A glycine sat at the center of this site, in a short loop just after a helix, where the lack of a side chain left the backbone open to approach. It belonged to the target, an XRE family transcriptional regulator from Nitrobacteraceae.

Target sequence: MVNVAAPIITPAQLRAARAWLGWTQMELSARAGVSKRPIVRYELGRSVPHPETLAALQRALESAGIRFHFVGMMGKGISVL

Starting antibody Fv: VH: EVQLQQSGAELVKAGASVKLSCPASGLKFTFYFMHWVKQRPEQGLEWIGRIDPGDGNTKFDPKFQGKATITADTSSNTAYLQLSSLTSEDTAVYYCARAWGQILDYWGQGTTLTVSS VL: DIQMTQSSSSFSVSLGDRVTITCKATEDIISKLAWYQQKPGSAPRLLISGASTLQTGVPSRFSGSGSGKDYTLSITSLQTEDVATYYCQQTKGLLFTFGGGTKLEIK

Co-folded model of the target and the binder:
């Protein structure tokens, strides 16, 4: 088990990545195989999804060309490949 | 540990309907799409469709529209596949599988359906 | 829809062989491809995603490669437990499509 917390993408990074790709929350949901509900709640700041769910969302966005940037544990932006 | 414990074998007469079940454990059921896949004897895999168990939204391969219905019960963490107007072409093993991205990383053991005349 | 073709339905193989299974898509799928292994009487098992990324627990004698429309699964030094049917699946589209499968049989 890894006890060192890996940085997690922020709601702001998630929204920015979706907007860059022109994806709705439903399109991200379909690409990640993840229900739309945890996406909506995370972007609203209502909850933090399970780590496996966040990984699926991040993987889907990275597969579409998004790169996420962190300073330490703090998400700081996105870029595109 | 993720487990998809599918219901037991079914023997059903042609023309009838059947409802196959896929109880899930070891995951947040409402967070992940659940898929159904058909495999006829000695044949390949055919994707039937999937459900978002969080809101009940479904999508199907066009070949199965009108044949298959997919539902989910969040109180029992169970996905269902209903097949109508059964024919011998429906004799197959039916798998449920959990999606992660666009891949199926956990599969049930399969339910054998035999359609008799 | 994106269709997937595995041109060989079966191979006769010997233990220790290098085996290559091919899969062709009807359009460029940008390495968005998965491979599954199915042993008789069992559910399929995910082996490879993203054309070349091995899943945890998959022996290193398995590898995936390819680009565009053409992809391969390779097994070096075939073992008894590798006797199975192998399916490719494109992961680019939202409708799932599988190749027809390639069965390995010991001669």
């Amino acid at each position: 088990m890894v006890n060192v917390a890996a940085p997690i993408i922020t709601p702001a990074q998630l929204r920015a990545a979706r907007a860059w790709l022109g994806w709705t929350q439903m399109e991200l949901s379909a690409r990640a195989g993840v229900s739309k509900r945890p996406i909506v709640r995370y972007e609203l700041g209502r909850s933090v999804p399970h780590p496996e769910t966040l990984a699926a969302l991040q993987r889907a966005l990275e597969s579409a060309g998004i790169r996420f940037h962190f300073v330490g544990m703090m998400g700081k932006g996105i870029s595109v490949l | 540990e993720v487990q998809l414990q599918q219901s037991g074998a079914e023997l059903v007469k042609a023309g009838a309907s059947v409802k196959l079940s896929c109880p899930a454990s070891g995951l947040k059921f409402t967070f992940y799409f659940m898929h159904w896949v058909k495999q006829r004897p000695e044949q390949g895999l055919e994707w039937i469709g999937r459900i978002d168990p969080g809101d009940g939204n479904t999508k199907f391969d066009p070949k199965f529209q009108g044949k298959a219905t997919i539902t989910a019960d969040t109180s029992s963490n169970t996905a269902y596949l209903q097949l109508s107007s059964l024919t011998s072409e429906d004799t197959a093993v039916y798998y449920c599988a959990r999606a992660w991205g666009q891949i199926l990383d956990y599969w049930g053991q399969g339910t054998t359906l035999t359609v008799s005349s | 829809d994106i269709q997937m073709t595995q041109s060989s339905s079966s191979f006769s193989v010997s233990l220790g062989d290098r085996v290559t299974i091919t899969c062709k898509a009807t359009e460029d799928i940008i390495s968005k491809l998965a491979w599954y292994q199915q042993k008789p009487g069992s559910a399929p098992r995910l082996l490879i995603s993203g054309a070349s990324t091995l899943q945890t627990g998959v022996p290193s004698r398995f590898s995936g490669s390819g680009s565009g429309k053409d992809y391969t699964l390779s097994i070096t030094s075939l073992q008894t437990e590798d006797v199975a049917t192998y399916y490719c699946q494109q992961t680019k589209g939202l409708l799932f499509t599988f190749g027809g499968g390639t069965k390995l049989e010991i001669k």

Structures and binding effects alike came from computational prediction, with no laboratory measurement. The prefixes H: and L: mark the antibody's heavy and light chains, each numbered sequentially; unprefixed residues, such as that glycine, G33, are the target's. Each design was compared with the template, the best sequence so far.

## Design 1: H:Y32W + H:F33W + H:R98S

H:Y32 packed on V34 and hydrogen-bonded to E52 and T53. H:F33 lay against S29, A30, G33 and V34, and H:R98 formed a salt bridge with E52. Replacing all three brought a large predicted loss, with no reliable pose. Crowding and the missing charge pair were plausible but inseparable causes.

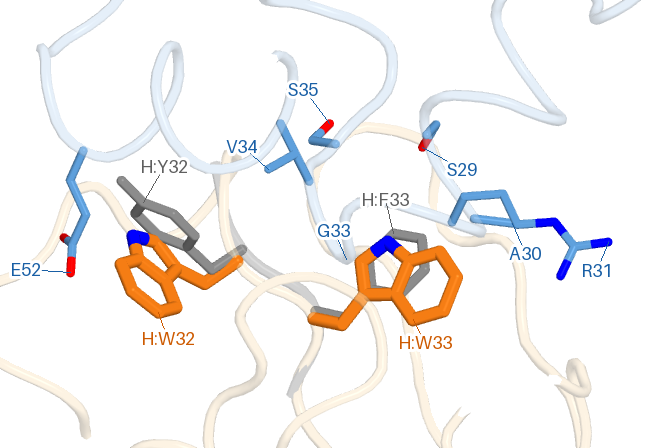
H:Y32W + H:F33W overlaid on the template's pose near G33, V34 and E52, with old side chains gray, new ones orange and target residues blue. These views use one predicted model apiece and draw its polar contacts as dashes; some don't hold up in repeat predictions, and the text doesn't count them.

## Design 2: H:G101F

H:G101, in CDR-H3, made a backbone-to-backbone hydrogen bond with A32. Phenylalanine was expected to hurt badly, and no convincing complex emerged. Such a close approach probably left no room for a ring.

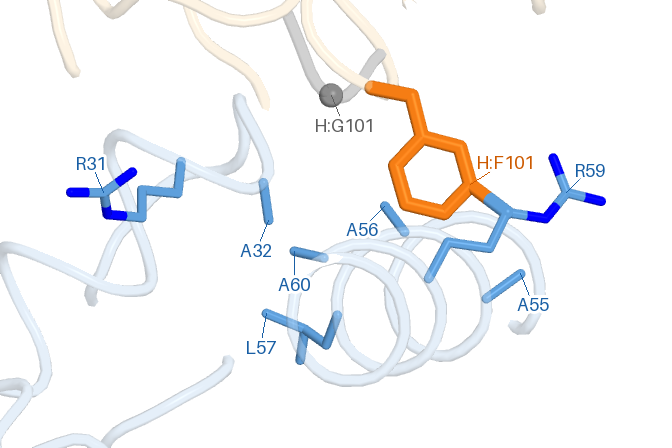
H:G101F near A32, A56 and R59.

## Design 3: H:G101Q

Glutamine, flexible and polar, replaced the same glycine beside A32. The design was far inferior by the score and had no dependable pose, suggesting that the difficulty went beyond aromatic rings.

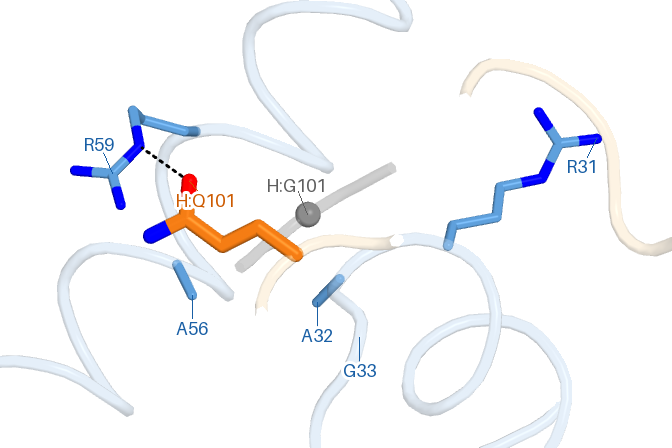
H:G101Q near A32, G33 and A56.

## Design 4: H:Y32L + H:G101R + L:L94S

These substitutions altered the tyrosine at E52 and T53, the glycine at A32, and a leucine resting on A30 and R31. The predicted loss was large, and placement was uncertain. Changing the glycine might have sufficed, but no substitution was isolated.

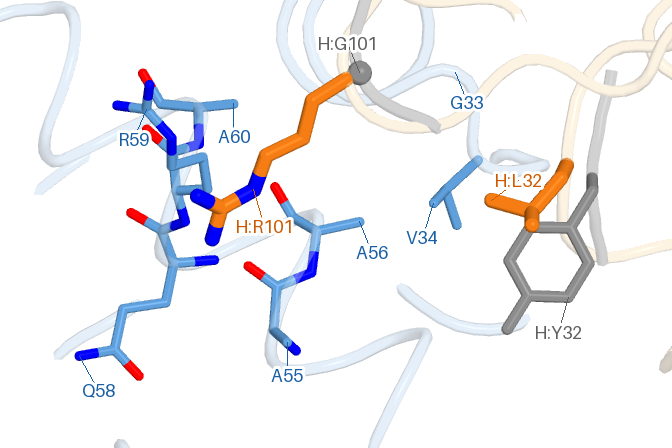
H:Y32L + H:G101R overlaid on the template's pose near V34, A56 and R59.

## Design 5: H:F33H

H:F33, in CDR-H1, packed along S29, A30, G33 and V34, with a backbone bond to G33. Histidine was superior by the score and was carried into the template. It kept the G33 contacts and added hydrogen bonds to S29 and the V34 backbone, while H:Q102 came against R31. A smaller, polar ring apparently suited the exposed polar groups here.

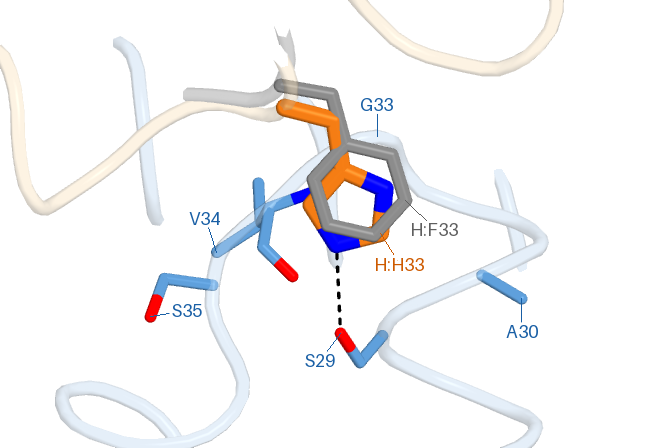
H:F33H near S29, G33 and V34.

## Design 6: L:K32F + L:G50D + L:K92R

L:K32 grazed S63, L:G50 grazed R59, and the L:K92 backbone bonded to R31. Together the substitutions were expected to hurt greatly. L:F32 packed on A64 and L:D50 formed a salt bridge with R59, while L:R92 kept the backbone bond but placed positive charge near R31. L:L94 left A30 and R31, and H:F31 left P38. Repulsion and lost packing may have outweighed the new contacts.

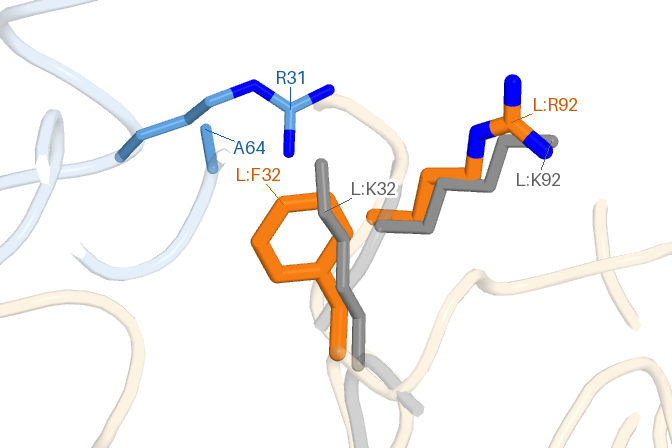
L:K32F + L:K92R near R31 and A64, with the old binder overlaid on the new pose.

## Design 7: H:G101F

Phenylalanine again replaced the glycine bonded to A32, now with H:H33 present. A large predicted loss followed, without a credible pose. The histidine seemed to have opened no extra room.

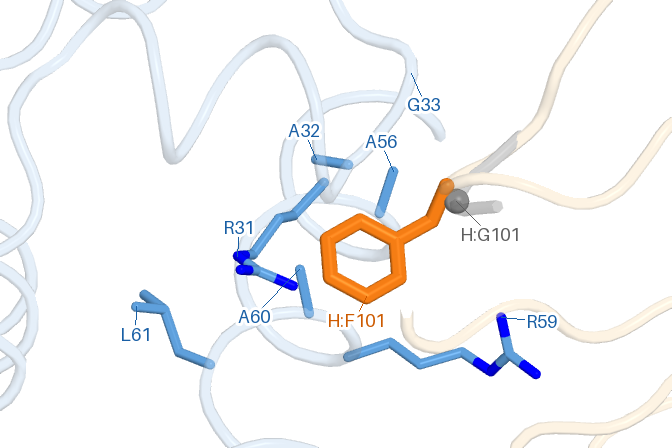
H:G101F overlaid on the template's pose near A32, A56 and R59.

## Design 8: H:A99Q

H:A99 only brushed G33. Glutamine was about level by the score and was not retained. It packed on G33 and hydrogen-bonded to the A30 backbone, but H:Q102 lost R31 and L:L94 lost A30. The exchanges may have canceled out.

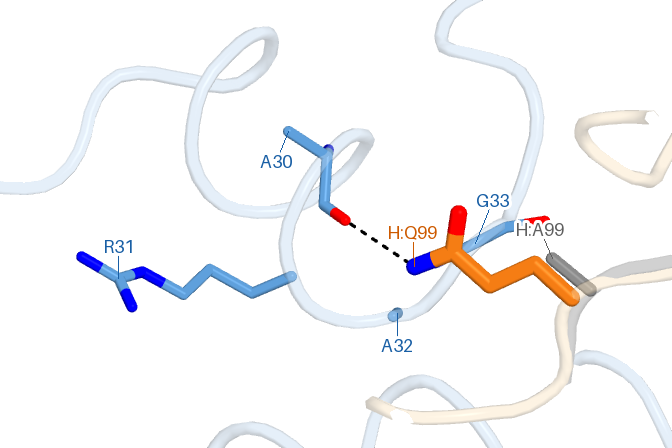
H:A99Q near A30, R31 and G33.

## Design 9: H:W100L

H:W100 lay along a target helix, touching E52, A55, A56 and R59 and bonding to the E52 backbone. Leucine proved far inferior by the score, and its complex could not be placed reliably. It could not donate the indole's hydrogen bond, though whether that mattered was unclear.

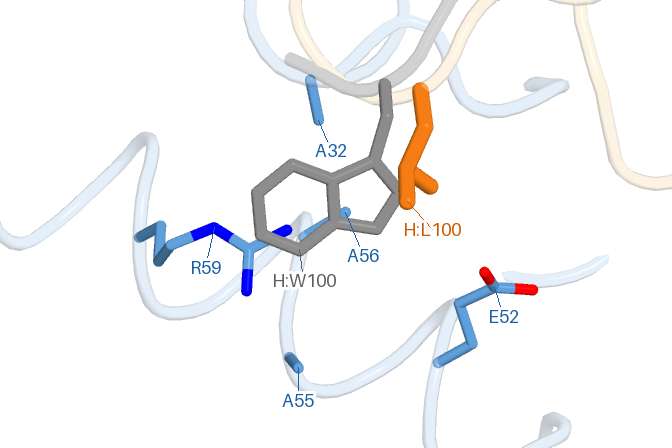
H:W100L near E52, A56 and R59.

## Design 10: L:K32R

L:K32 made only glancing contact with S63. Arginine preserved the charge, yet produced a large predicted loss and no trustworthy pose. So faint a contact did not explain the result.

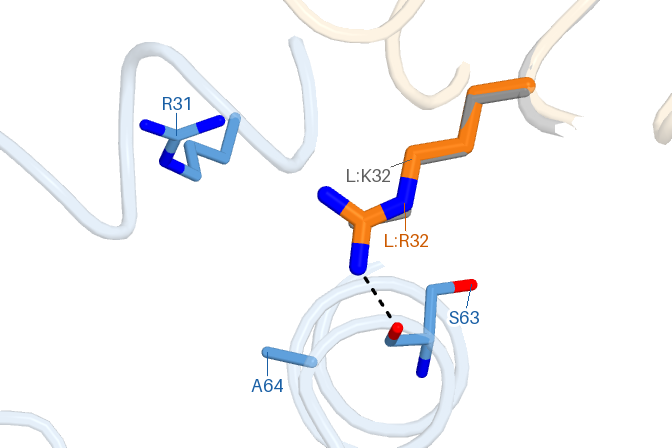
L:K32R near R31, S63 and A64.

## Design 11: H:D55S

H:D55, in CDR-H2, sat just within reach of K36. Serine was expected to hurt severely, and the binding mode became uncertain. The aspartate may have supplied longer-range attraction to the lysine or supported its own loop.

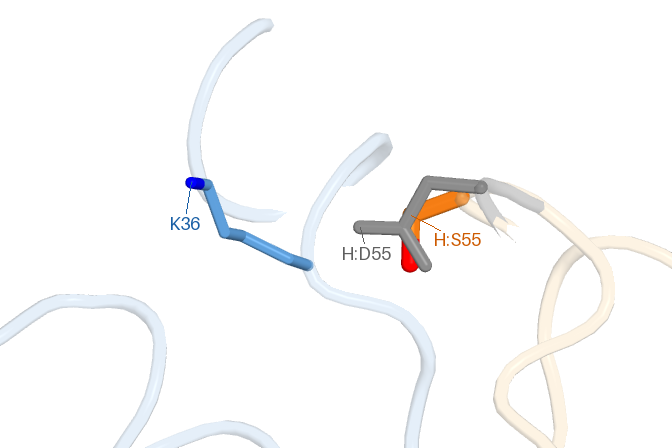
H:D55S near K36.

## Design 12: H:G101K

Lysine took the place of the glycine bonded to A32. It was far inferior by the score, with no settled pose. Aromatic, polar and charged replacements had now fared alike, pointing to a need for glycine's small size or backbone freedom.

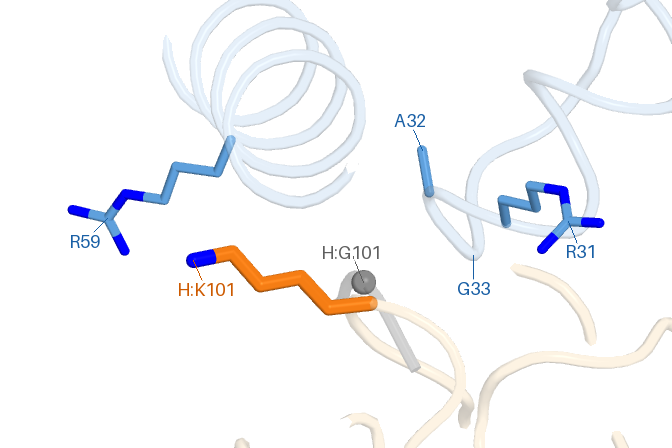
H:G101K near R31, A32 and R59.

## Design 13: L:L94W

L:L94, in CDR-L3, packed on A30 and R31. Tryptophan gave a large predicted loss and no well-defined complex. The rigid indole was probably too bulky for this spot on the helix.

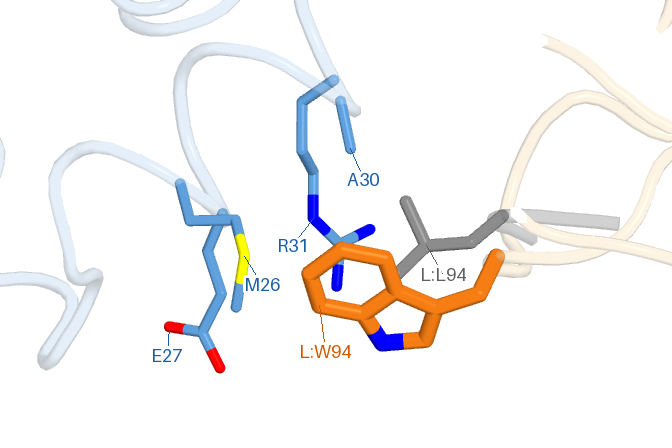
L:L94W near M26, A30 and R31.

## Design 14: H:W100V

Valine replaced the tryptophan spanning E52, A55, A56 and R59. It was expected to help and joined H:H33 in the template. H:V100 packed only on E52, and CDR-H1 rearranged: H:F31 reached R37 and R41 and changed its bonding to S35, H:T30 released S35, and H:Y32 left V34. Since leucine had fared poorly, shrinking alone was no explanation. Valine's short, β-branched shape may have allowed a different seating.

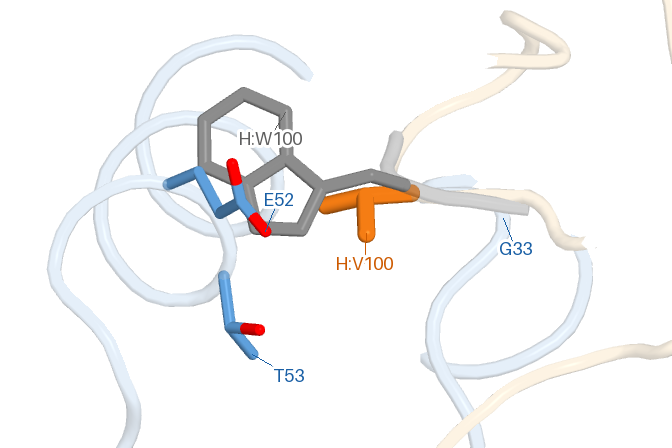
H:W100V near G33, E52 and T53, with the old binder overlaid on the new pose.

## Design 15: H:G101F

In this template, the H:G101 backbone bonded to G33 instead of A32. Phenylalanine again brought a large predicted loss and no reliable pose. The need for glycine apparently outlasted the change of partner.

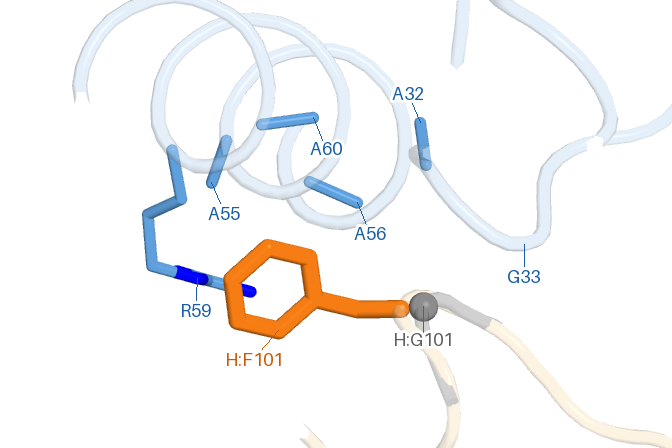
H:G101F overlaid on the template's pose near A32, G33 and A56.

## Design 16: H:Y32F

H:Y32 now bonded through its backbone to S35. Removing its hydroxyl was expected to hurt considerably. H:F32 packed on V34 and E52, and backbone pairing returned between H:F31 and S35 and between H:H33 and G33. H:F31, however, traded R37 and R41 for H50. That neighboring ring may have fitted the resulting arrangement poorly, though the contacts left the cause open.

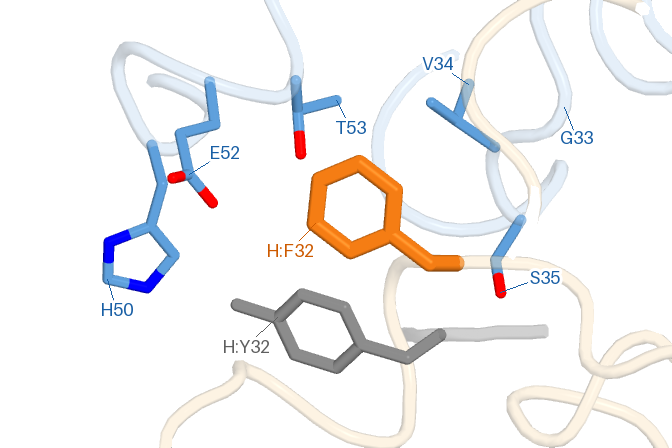
H:Y32F near V34, S35 and E52.

## Design 17: H:F31N + H:Y32F + H:A99Q

H:F31 packed on R37, P38 and R41, both it and H:Y32 made backbone bonds to S35, and H:A99 had no stable contact. The combination gave a predicted gain and became the template.

The pose shifted. H:N31 paired with the S35 backbone and hydrogen-bonded to T53, H:F32 packed on V34, E52 and T53, and H:Q99 touched G33 and bonded to the A30 backbone. H:H33 gave up its S35 contacts and V34 packing but regained its G33 backbone bond. H:K28 reached H50, and L:K32 bonded to the S63 backbone.

H:Y32F alone had been a predicted loss, and H:A99Q neutral on an earlier template. Asparagine may have complemented phenylalanine by supplying a polar partner for T53, but it was never tested alone, so the credit went to the combination.

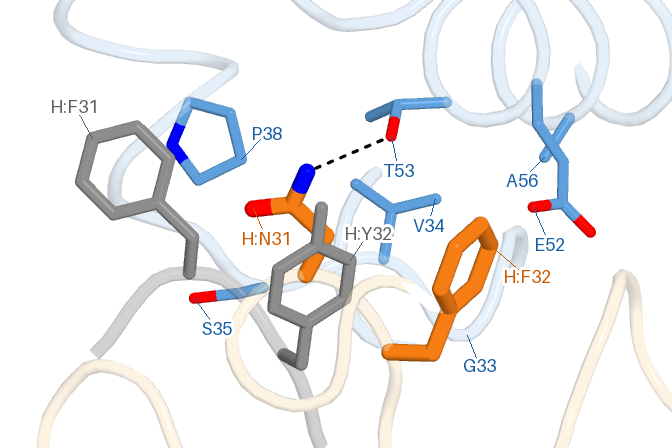
H:F31N + H:Y32F near V34, S35, E52 and T53.

## What the target favored

Design 17 was the best overall, carrying H:F31N + H:Y32F + H:F33H + H:A99Q + H:W100V. It was far superior to the start by the score, with a confidently modelled interface.

Final sequence: VH: EVQLQQSGAELVKAGASVKLSCPASGLKFTNFHMHWVKQRPEQGLEWIGRIDPGDGNTKFDPKFQGKATITADTSSNTAYLQLSSLTSEDTAVYYCARQVGQILDYWGQGTTLTVSS VL: DIQMTQSSSSFSVSLGDRVTITCKATEDIISKLAWYQQKPGSAPRLLISGASTLQTGVPSRFSGSGSGKDYTLSITSLQTEDVATYYCQQTKGLLFTFGGGTKLEIK

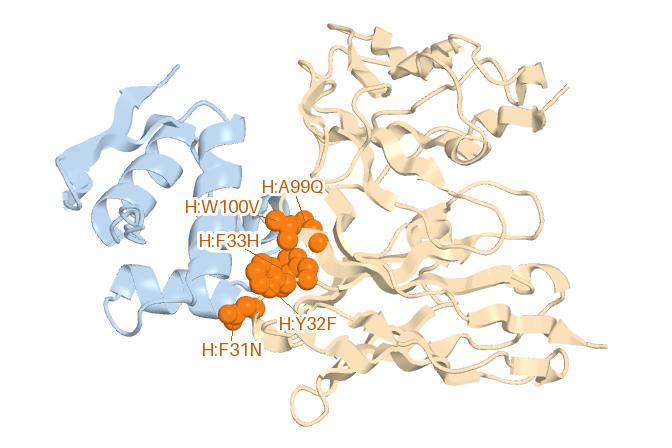
The final complex, with the target pale blue, the binder pale orange and side chains differing from the start as orange spheres.

The predictions favored close hydrogen bonding along the target's backbone from A30 to S35. Glycine at H:101 met A32, and a small polar ring at H:33 met S29, G33 and V34. Two amides, H:N31 and H:Q99, and the nonpolar ring of H:F32 were favored as a set. At H:100, valine was preferred to both tryptophan and leucine.

Around this core, the best model kept H:R98 paired with E52, H:D52 at S35 and K36, the L:K92 backbone at R31, and a medium-sized hydrophobic side chain, L:L94, on A30 and R31. The predictions argued against replacing H:G101, putting tryptophan at L:94, or making H:Y32F alone. They also favored keeping L:K32 and H:D55, where even modest substitutions at faint contacts brought large predicted losses.